# A nanobody against a phage helix-turn-helix protein

The surface covered by the nanobody in this study was largely helical, bordered by loops, and mixed charged side chains with nonpolar ones. It belonged to a helix-turn-helix domain-containing protein from an uncultured Caudovirales phage.

Target sequence: MGKLLKQIEATPVNGGGLKSTVDLAIQSMQGEDREDLVCALRNPTISASVISQVLKENDCNISRTAILRWRNREGI

Starting nanobody (VHH): QVQLQESGGGLVQAGGSLRLSCAASGSISHYAFETWYRQAPGKQREWVATMYTEAVITYASSVEGRFTLSRDNAKNTVYLQMNSLKPEDTAVYYCNLRQGSESYWGQGTQVTVSS

Modelled complex:
């Protein structure tokens, strides 16, 4: 627990807004893939579980819970 | 359907600043992300900047460090702050909001930078 919490607390949150693991995933993508991911994330009819599963199948490990938390921050 | 109106353009001397606004007729905090483009006479439309999230904003290399995107959800408005303007920045500036497959465009606002 202590090591994980310290790693979480050390994760950068600067730069004009807080960056979650979802924001970092968006930032790591380019072009059409980035736009498609953002459109899916912002569409409340697309389940966070489906998005998480598709991202995992593409070597991007973002949890359903991280997506739900991100949506809450963005007012989705 | 969302309607967009750009404003804040005008004539400014090189080195000056302008703030463009893109006001939406409906909420922009839901289901949309915003992009600015510009088009100079006789040239192709050029991408300027995109706000994907409040924390993920990208800029064309020609404007990075000089232009800043921000939003005010209470006013349904996105802003493009343009500093250190150059004559090369002269163009009509367009805002675009994208929600899924839907895309909404404003009418554009003229920015003219004199040397």

Residues are numbered sequentially along each chain, without an antibody numbering scheme. On the target, the helical part of the site included D23, I26, R34, E35, V38, C39, R42, W70 and E74, with P44 and G75 in adjoining loops.

All structures and binding effects described here were computed, and none was measured. The starting nanobody, which had no reliably modelled position on the target, served as the first lead. Each design introduced mutations into the current lead and was compared with it.

## V56I

The V56I variant showed poorer predicted binding. The mutation added one carbon to a nonpolar side chain in CDR2. Neither version could be placed reliably on the target, so no contact explained the difference.

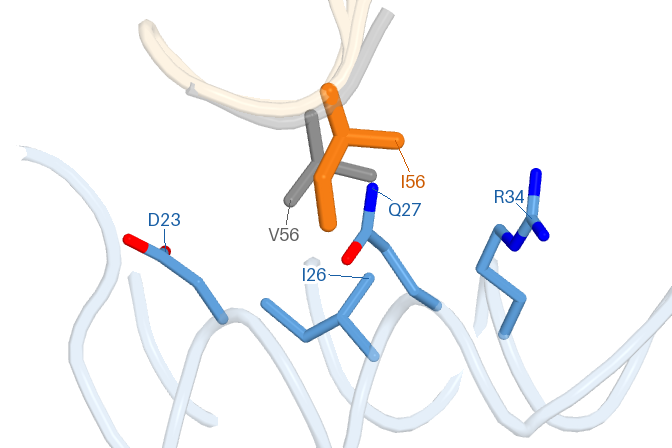
V56I is shown near target D23, I26, Q27 and R34, with the old side chain gray, the new one orange and target residues blue. Here and below, any dashes link polar atoms that lie close in one sampled model; the description keeps to bonds found in a majority of the models.

## T53Y

According to the structural model, T53Y decreased binding to the target. A small CDR2 hydroxyl side chain became a large aromatic one, and the binding geometry remained unresolved.

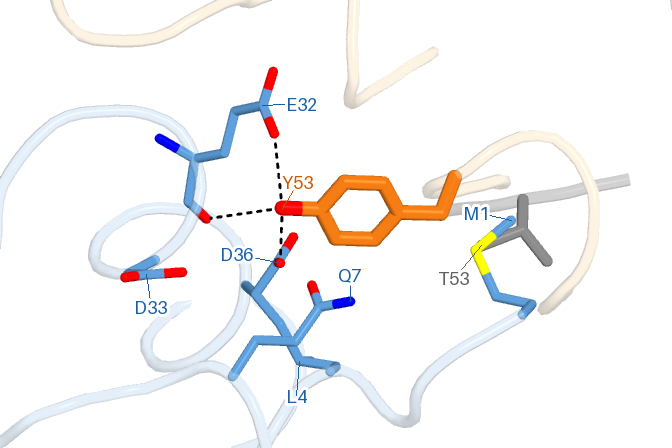
T53Y is shown with target M1, L4, Q7, E32, D33 and D36, the old binder laid onto the new pose.

## T53H

T53H was expected to weaken binding. Histidine offered a smaller, more polar ring than tyrosine, but it too left the nanobody without a dependable placement.

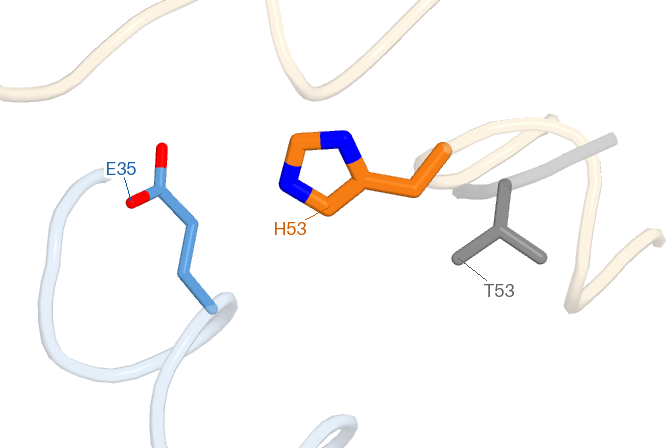
T53H is shown with target E35, the old binder laid onto the new pose.

## Y52W

Relative to the current lead, Y52W made the predicted interaction stronger. A defined complex emerged, in which this CDR2 tryptophan lay against target R34, E35 and V38 while its backbone hydrogen-bonded to target R42. The broader indole ring plausibly covered the valine and the aliphatic stems of the charged residues better than tyrosine could. This design became the current lead.

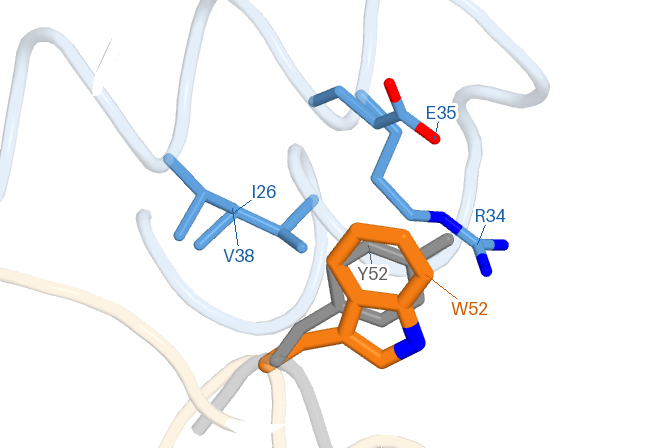
Y52W is shown with target I26, R34, E35 and V38.

## Y31E

The Y31E variant showed much poorer predicted binding. In CDR1, Y31 had rested against target R42 and P44; with glutamate, the complex was no longer well defined. Aromatic rings pair well with proline and arginine, and in this background a negative charge near the arginine was apparently no substitute.

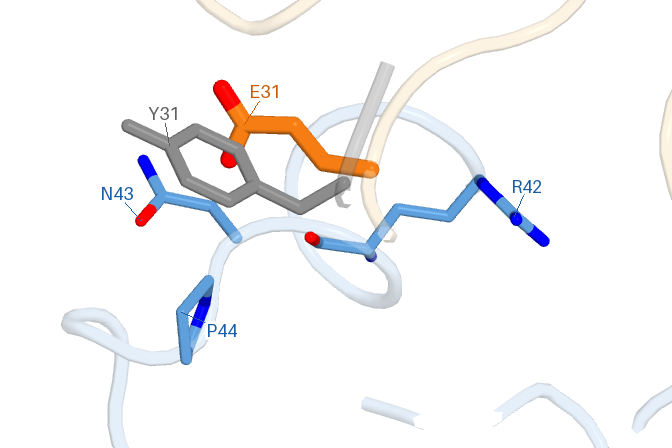
Y31E is shown with target R42, N43 and P44.

## W52Y/E54Y

In the structural model, W52Y/E54Y decreased binding. The pair removed the tryptophan that lay on target R34, E35 and V38 and replaced CDR2 residue E54, which touched target E74 and hydrogen-bonded to it through the backbone. Although this eliminated a close pairing of negative charges, the placement became uncertain. Losing the tryptophan was a likely cause, but E54Y was never tested alone.

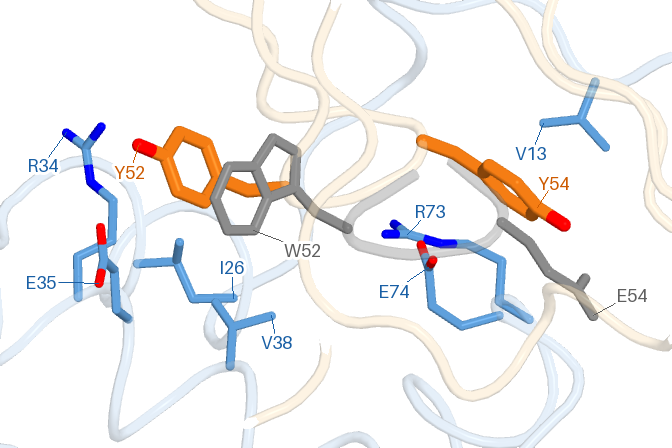
W52Y/E54Y is shown with target V13, I26, R34, E35, V38, R73 and E74.

## Y31E/F33P

Y31E/F33P was expected to weaken binding. Two CDR1 rings were lost, Y31 from target R42 and P44 and F33 from target E35 and V38, and no trustworthy arrangement remained. Proline also restricts the backbone, yet the decline was smaller than with Y31E alone, which the contacts did not explain.

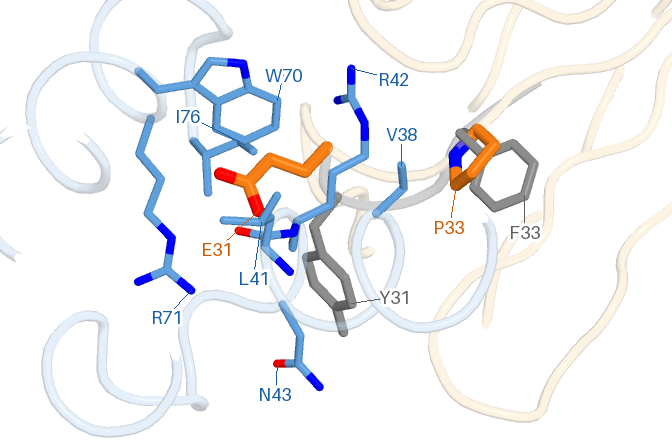
Y31E/F33P is shown with target V38, L41, R42, N43, W70, R71 and I76, the variant laid onto the earlier design's pose.

## R98Y

Compared with the current lead, R98Y made the predicted interaction much weaker. R98 in CDR3 had lain alongside target E35 and formed a salt bridge with it. With neutral tyrosine, the model no longer settled on an interface, suggesting that this acidic patch needed a positive partner.

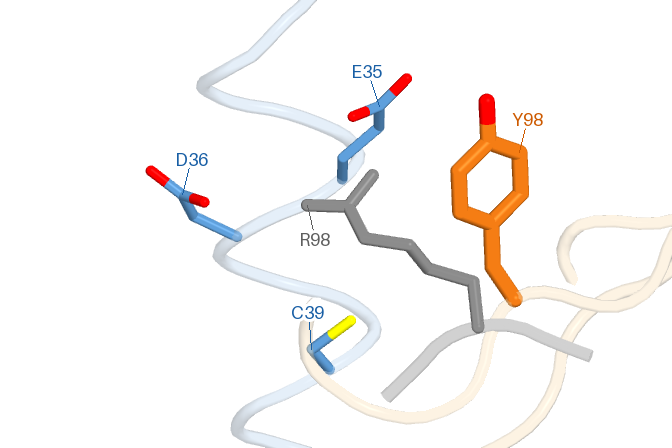
R98Y is shown with target E35, D36 and C39.

## A32S

The A32S variant showed far poorer predicted binding. A32 in CDR1 only grazed target R42, yet adding a hydroxyl left the docking uncertain. So light a contact did not account for the loss, although the loop may have had little room there.

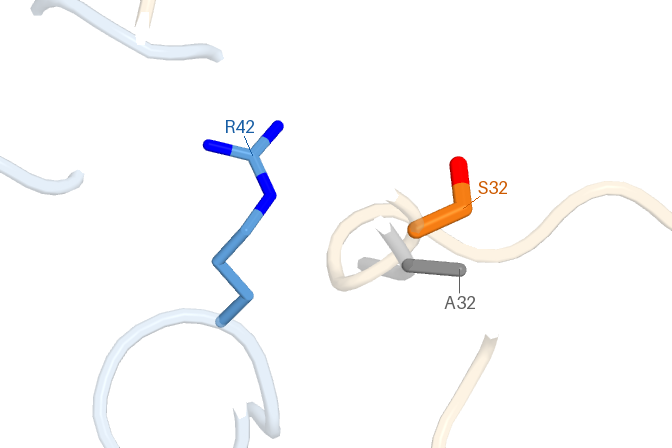
A32S is shown with target R42.

## F33Y

According to the model, F33Y sharply decreased binding. F33 had sat against target E35 and V38, whereas the tyrosine variant could not be positioned with any assurance. Burying a hydroxyl without a good hydrogen-bond partner is costly, which may have been the difficulty.

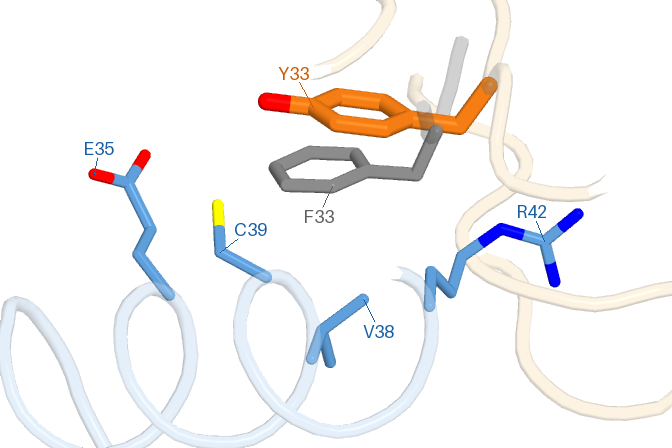
F33Y is shown with target E35, V38, C39 and R42.

## F33Y/E54T

F33Y/E54T was expected to weaken binding. The contacts of F33 with target E35 and V38, and of E54 with target E74, gave way to an ill-defined complex. The decline was milder than with F33Y alone, perhaps because threonine removed the repulsion from E74, but no reliable structure supported that reading.

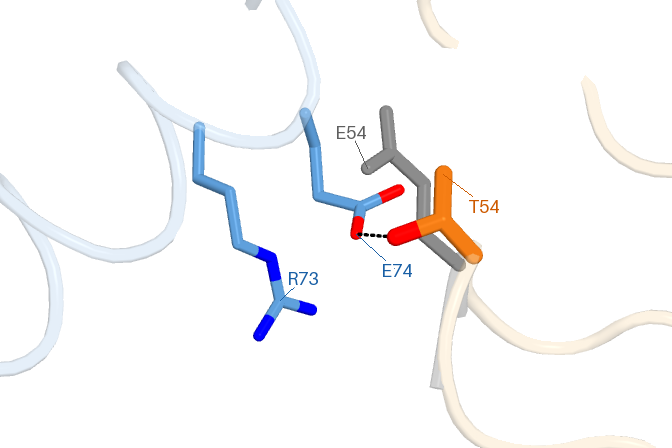
The E54T mutation is shown with target R73 and E74.

## F33Y/G100L

Relative to the current lead, F33Y/G100L made the predicted interaction far weaker. G100 in CDR3 had only brushed target C39, and leucine offered more nonpolar surface, but the nanobody again lacked a credible placement. Because F33Y alone caused a large loss, little could be concluded about the leucine.

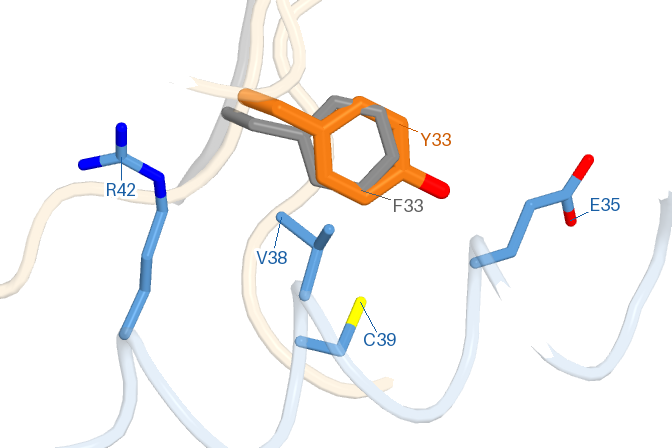
The F33Y mutation is shown with target E35, V38, C39 and R42.

## T53H with W52 present

The T53H variant, now built on the tryptophan-bearing lead, showed much poorer predicted binding. T53 had hydrogen-bonded to target D23 and nestled against target W70; with histidine, the defined interface disappeared. A ring was probably too bulky here, consistent with both earlier mutations at this position.

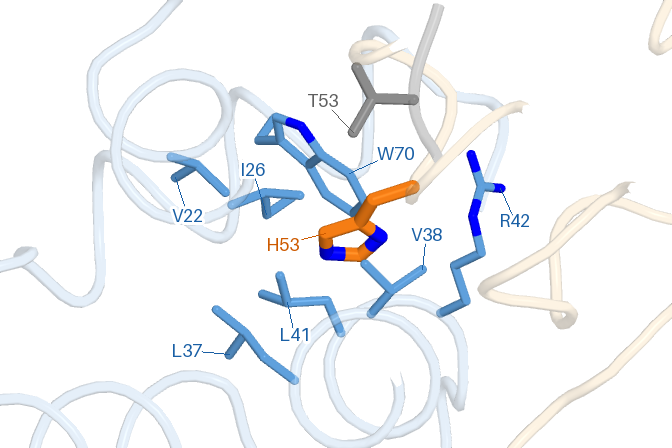
T53H is shown with target V22, I26, L37, V38, L41, R42 and W70, the variant laid onto the earlier design's pose.

## T53S

According to the structural model, T53S increased binding. Serine kept both the hydrogen bond to target D23 and the contact with target W70. Elsewhere, the A32 backbone gained a hydrogen bond to target R42, and W52 reached target I26. Shedding a methyl group while retaining the hydroxyl may have let the loops seat more closely. The design became the current lead.

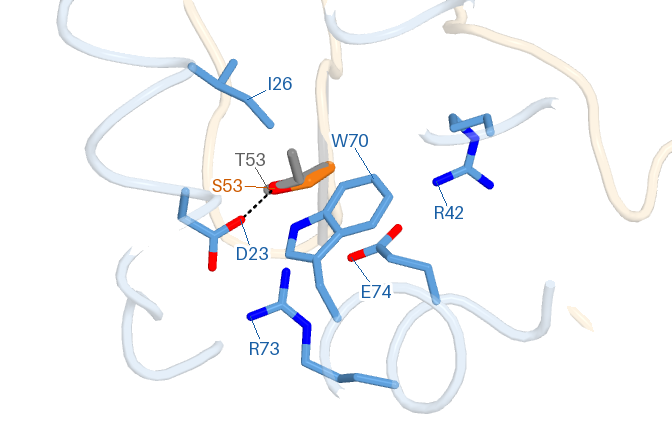
T53S is shown with target D23, I26, R42, W70, R73 and E74.

## A32G

A32G was expected to improve binding. Glycine gave up a contact that alanine now made with target C39 but preserved the backbone hydrogen bond to target R42, and R98 gained a salt bridge with target D36. Together with the serine result, this suggested that position 32 benefited from minimal bulk or greater backbone freedom. The mutation was carried forward.

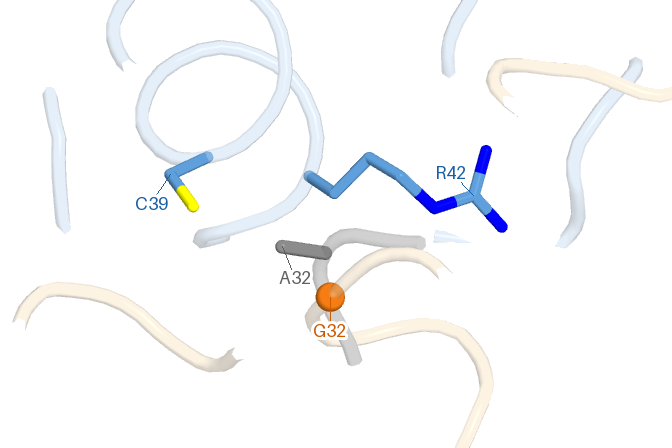
A32G is shown with target C39 and R42.

## Y31T

Against the current lead, Y31T made the predicted interaction weaker. Tyrosine by then contacted only target P44, whereas threonine touched both P44 and R42, and the W52 backbone regained its hydrogen bond to R42. These added contacts did not explain the decline, and Y31 was retained.

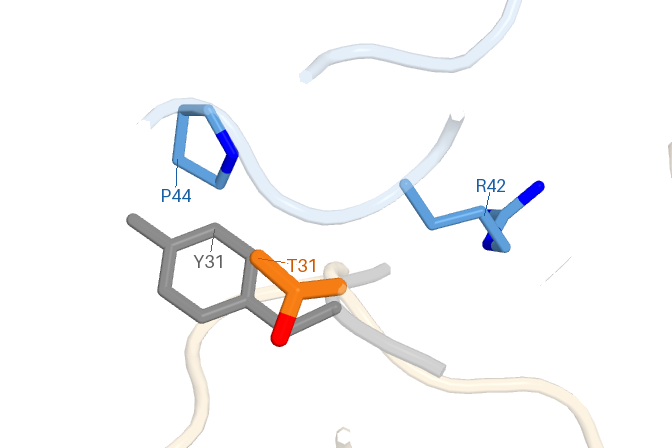
Y31T is shown with target R42 and P44.

## Y31E/T58E

The Y31E/T58E variant showed better predicted binding. E31 kept the contact with target P44, while in CDR2 the glancing contact of T58 with target R34 became a salt bridge from E58. Binder H30 gained a hydrogen bond to the backbone of target G75, and the W52 backbone recovered its bond to target R42.

The new charge pair was a plausible contributor. However, T58E was never tested alone, and Y31E had been unfavorable in an earlier background, so neither mutation could take the credit. Both were kept.

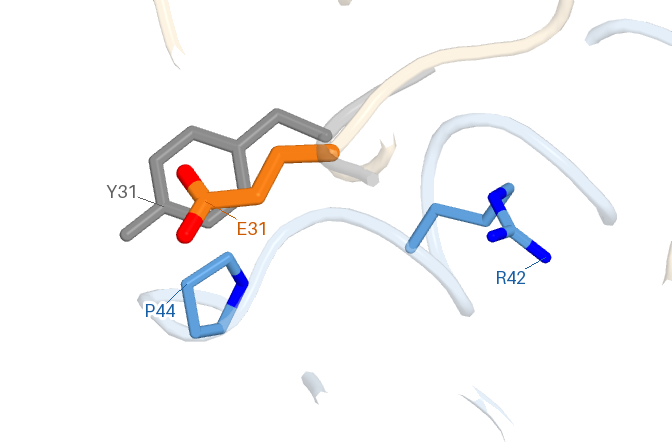
The Y31E mutation is shown with target R42 and P44.

## The resulting nanobody

The best design overall carried Y31E/A32G/Y52W/T53S/T58E. It had a well-defined modelled interface and was predicted to bind far better than the starting nanobody.

Final sequence: QVQLQESGGGLVQAGGSLRLSCAASGSISHEGFETWYRQAPGKQREWVATMWSEAVIEYASSVEGRFTLSRDNAKNTVYLQMNSLKPEDTAVYYCNLRQGSESYWGQGTQVTVSS

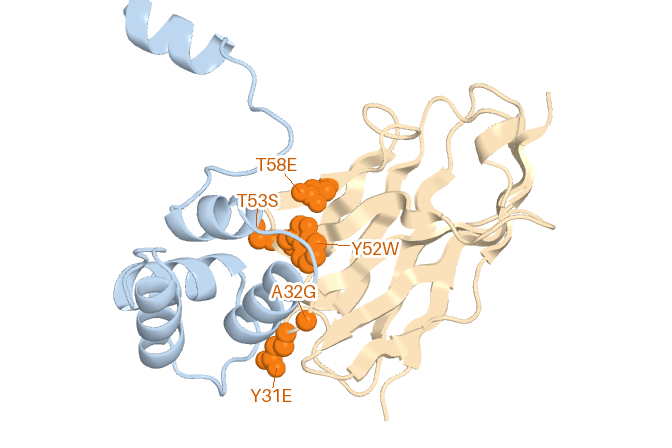
The whole final complex is shown with the target pale blue, the binder pale orange and side chains that differ from the start as orange spheres.

## What the target wants from a binder

The predictions favored an aromatic core, with binder W52 over target I26, R34, E35 and V38, and binder F33 over target E35, V38 and C39. Beside it they favored small residues: serine at 53, supplying a hydroxyl to target D23 next to W70, and glycine at 32. Target R42 was engaged through the binder backbone at positions 30, 32 and 52.

Complementary charges surrounded this core. Binder R98 paired with target E35 and D36, and E54 with target R73, although E54 remained close to the like-charged E74. Glutamates at 58, facing target R34, and at 31, against target P44, were supported only as a pair.

The predictions argued against rings at 53, serine at 32, tyrosine in place of W52, F33 or R98, and replacing Y31 on its own with glutamate or threonine.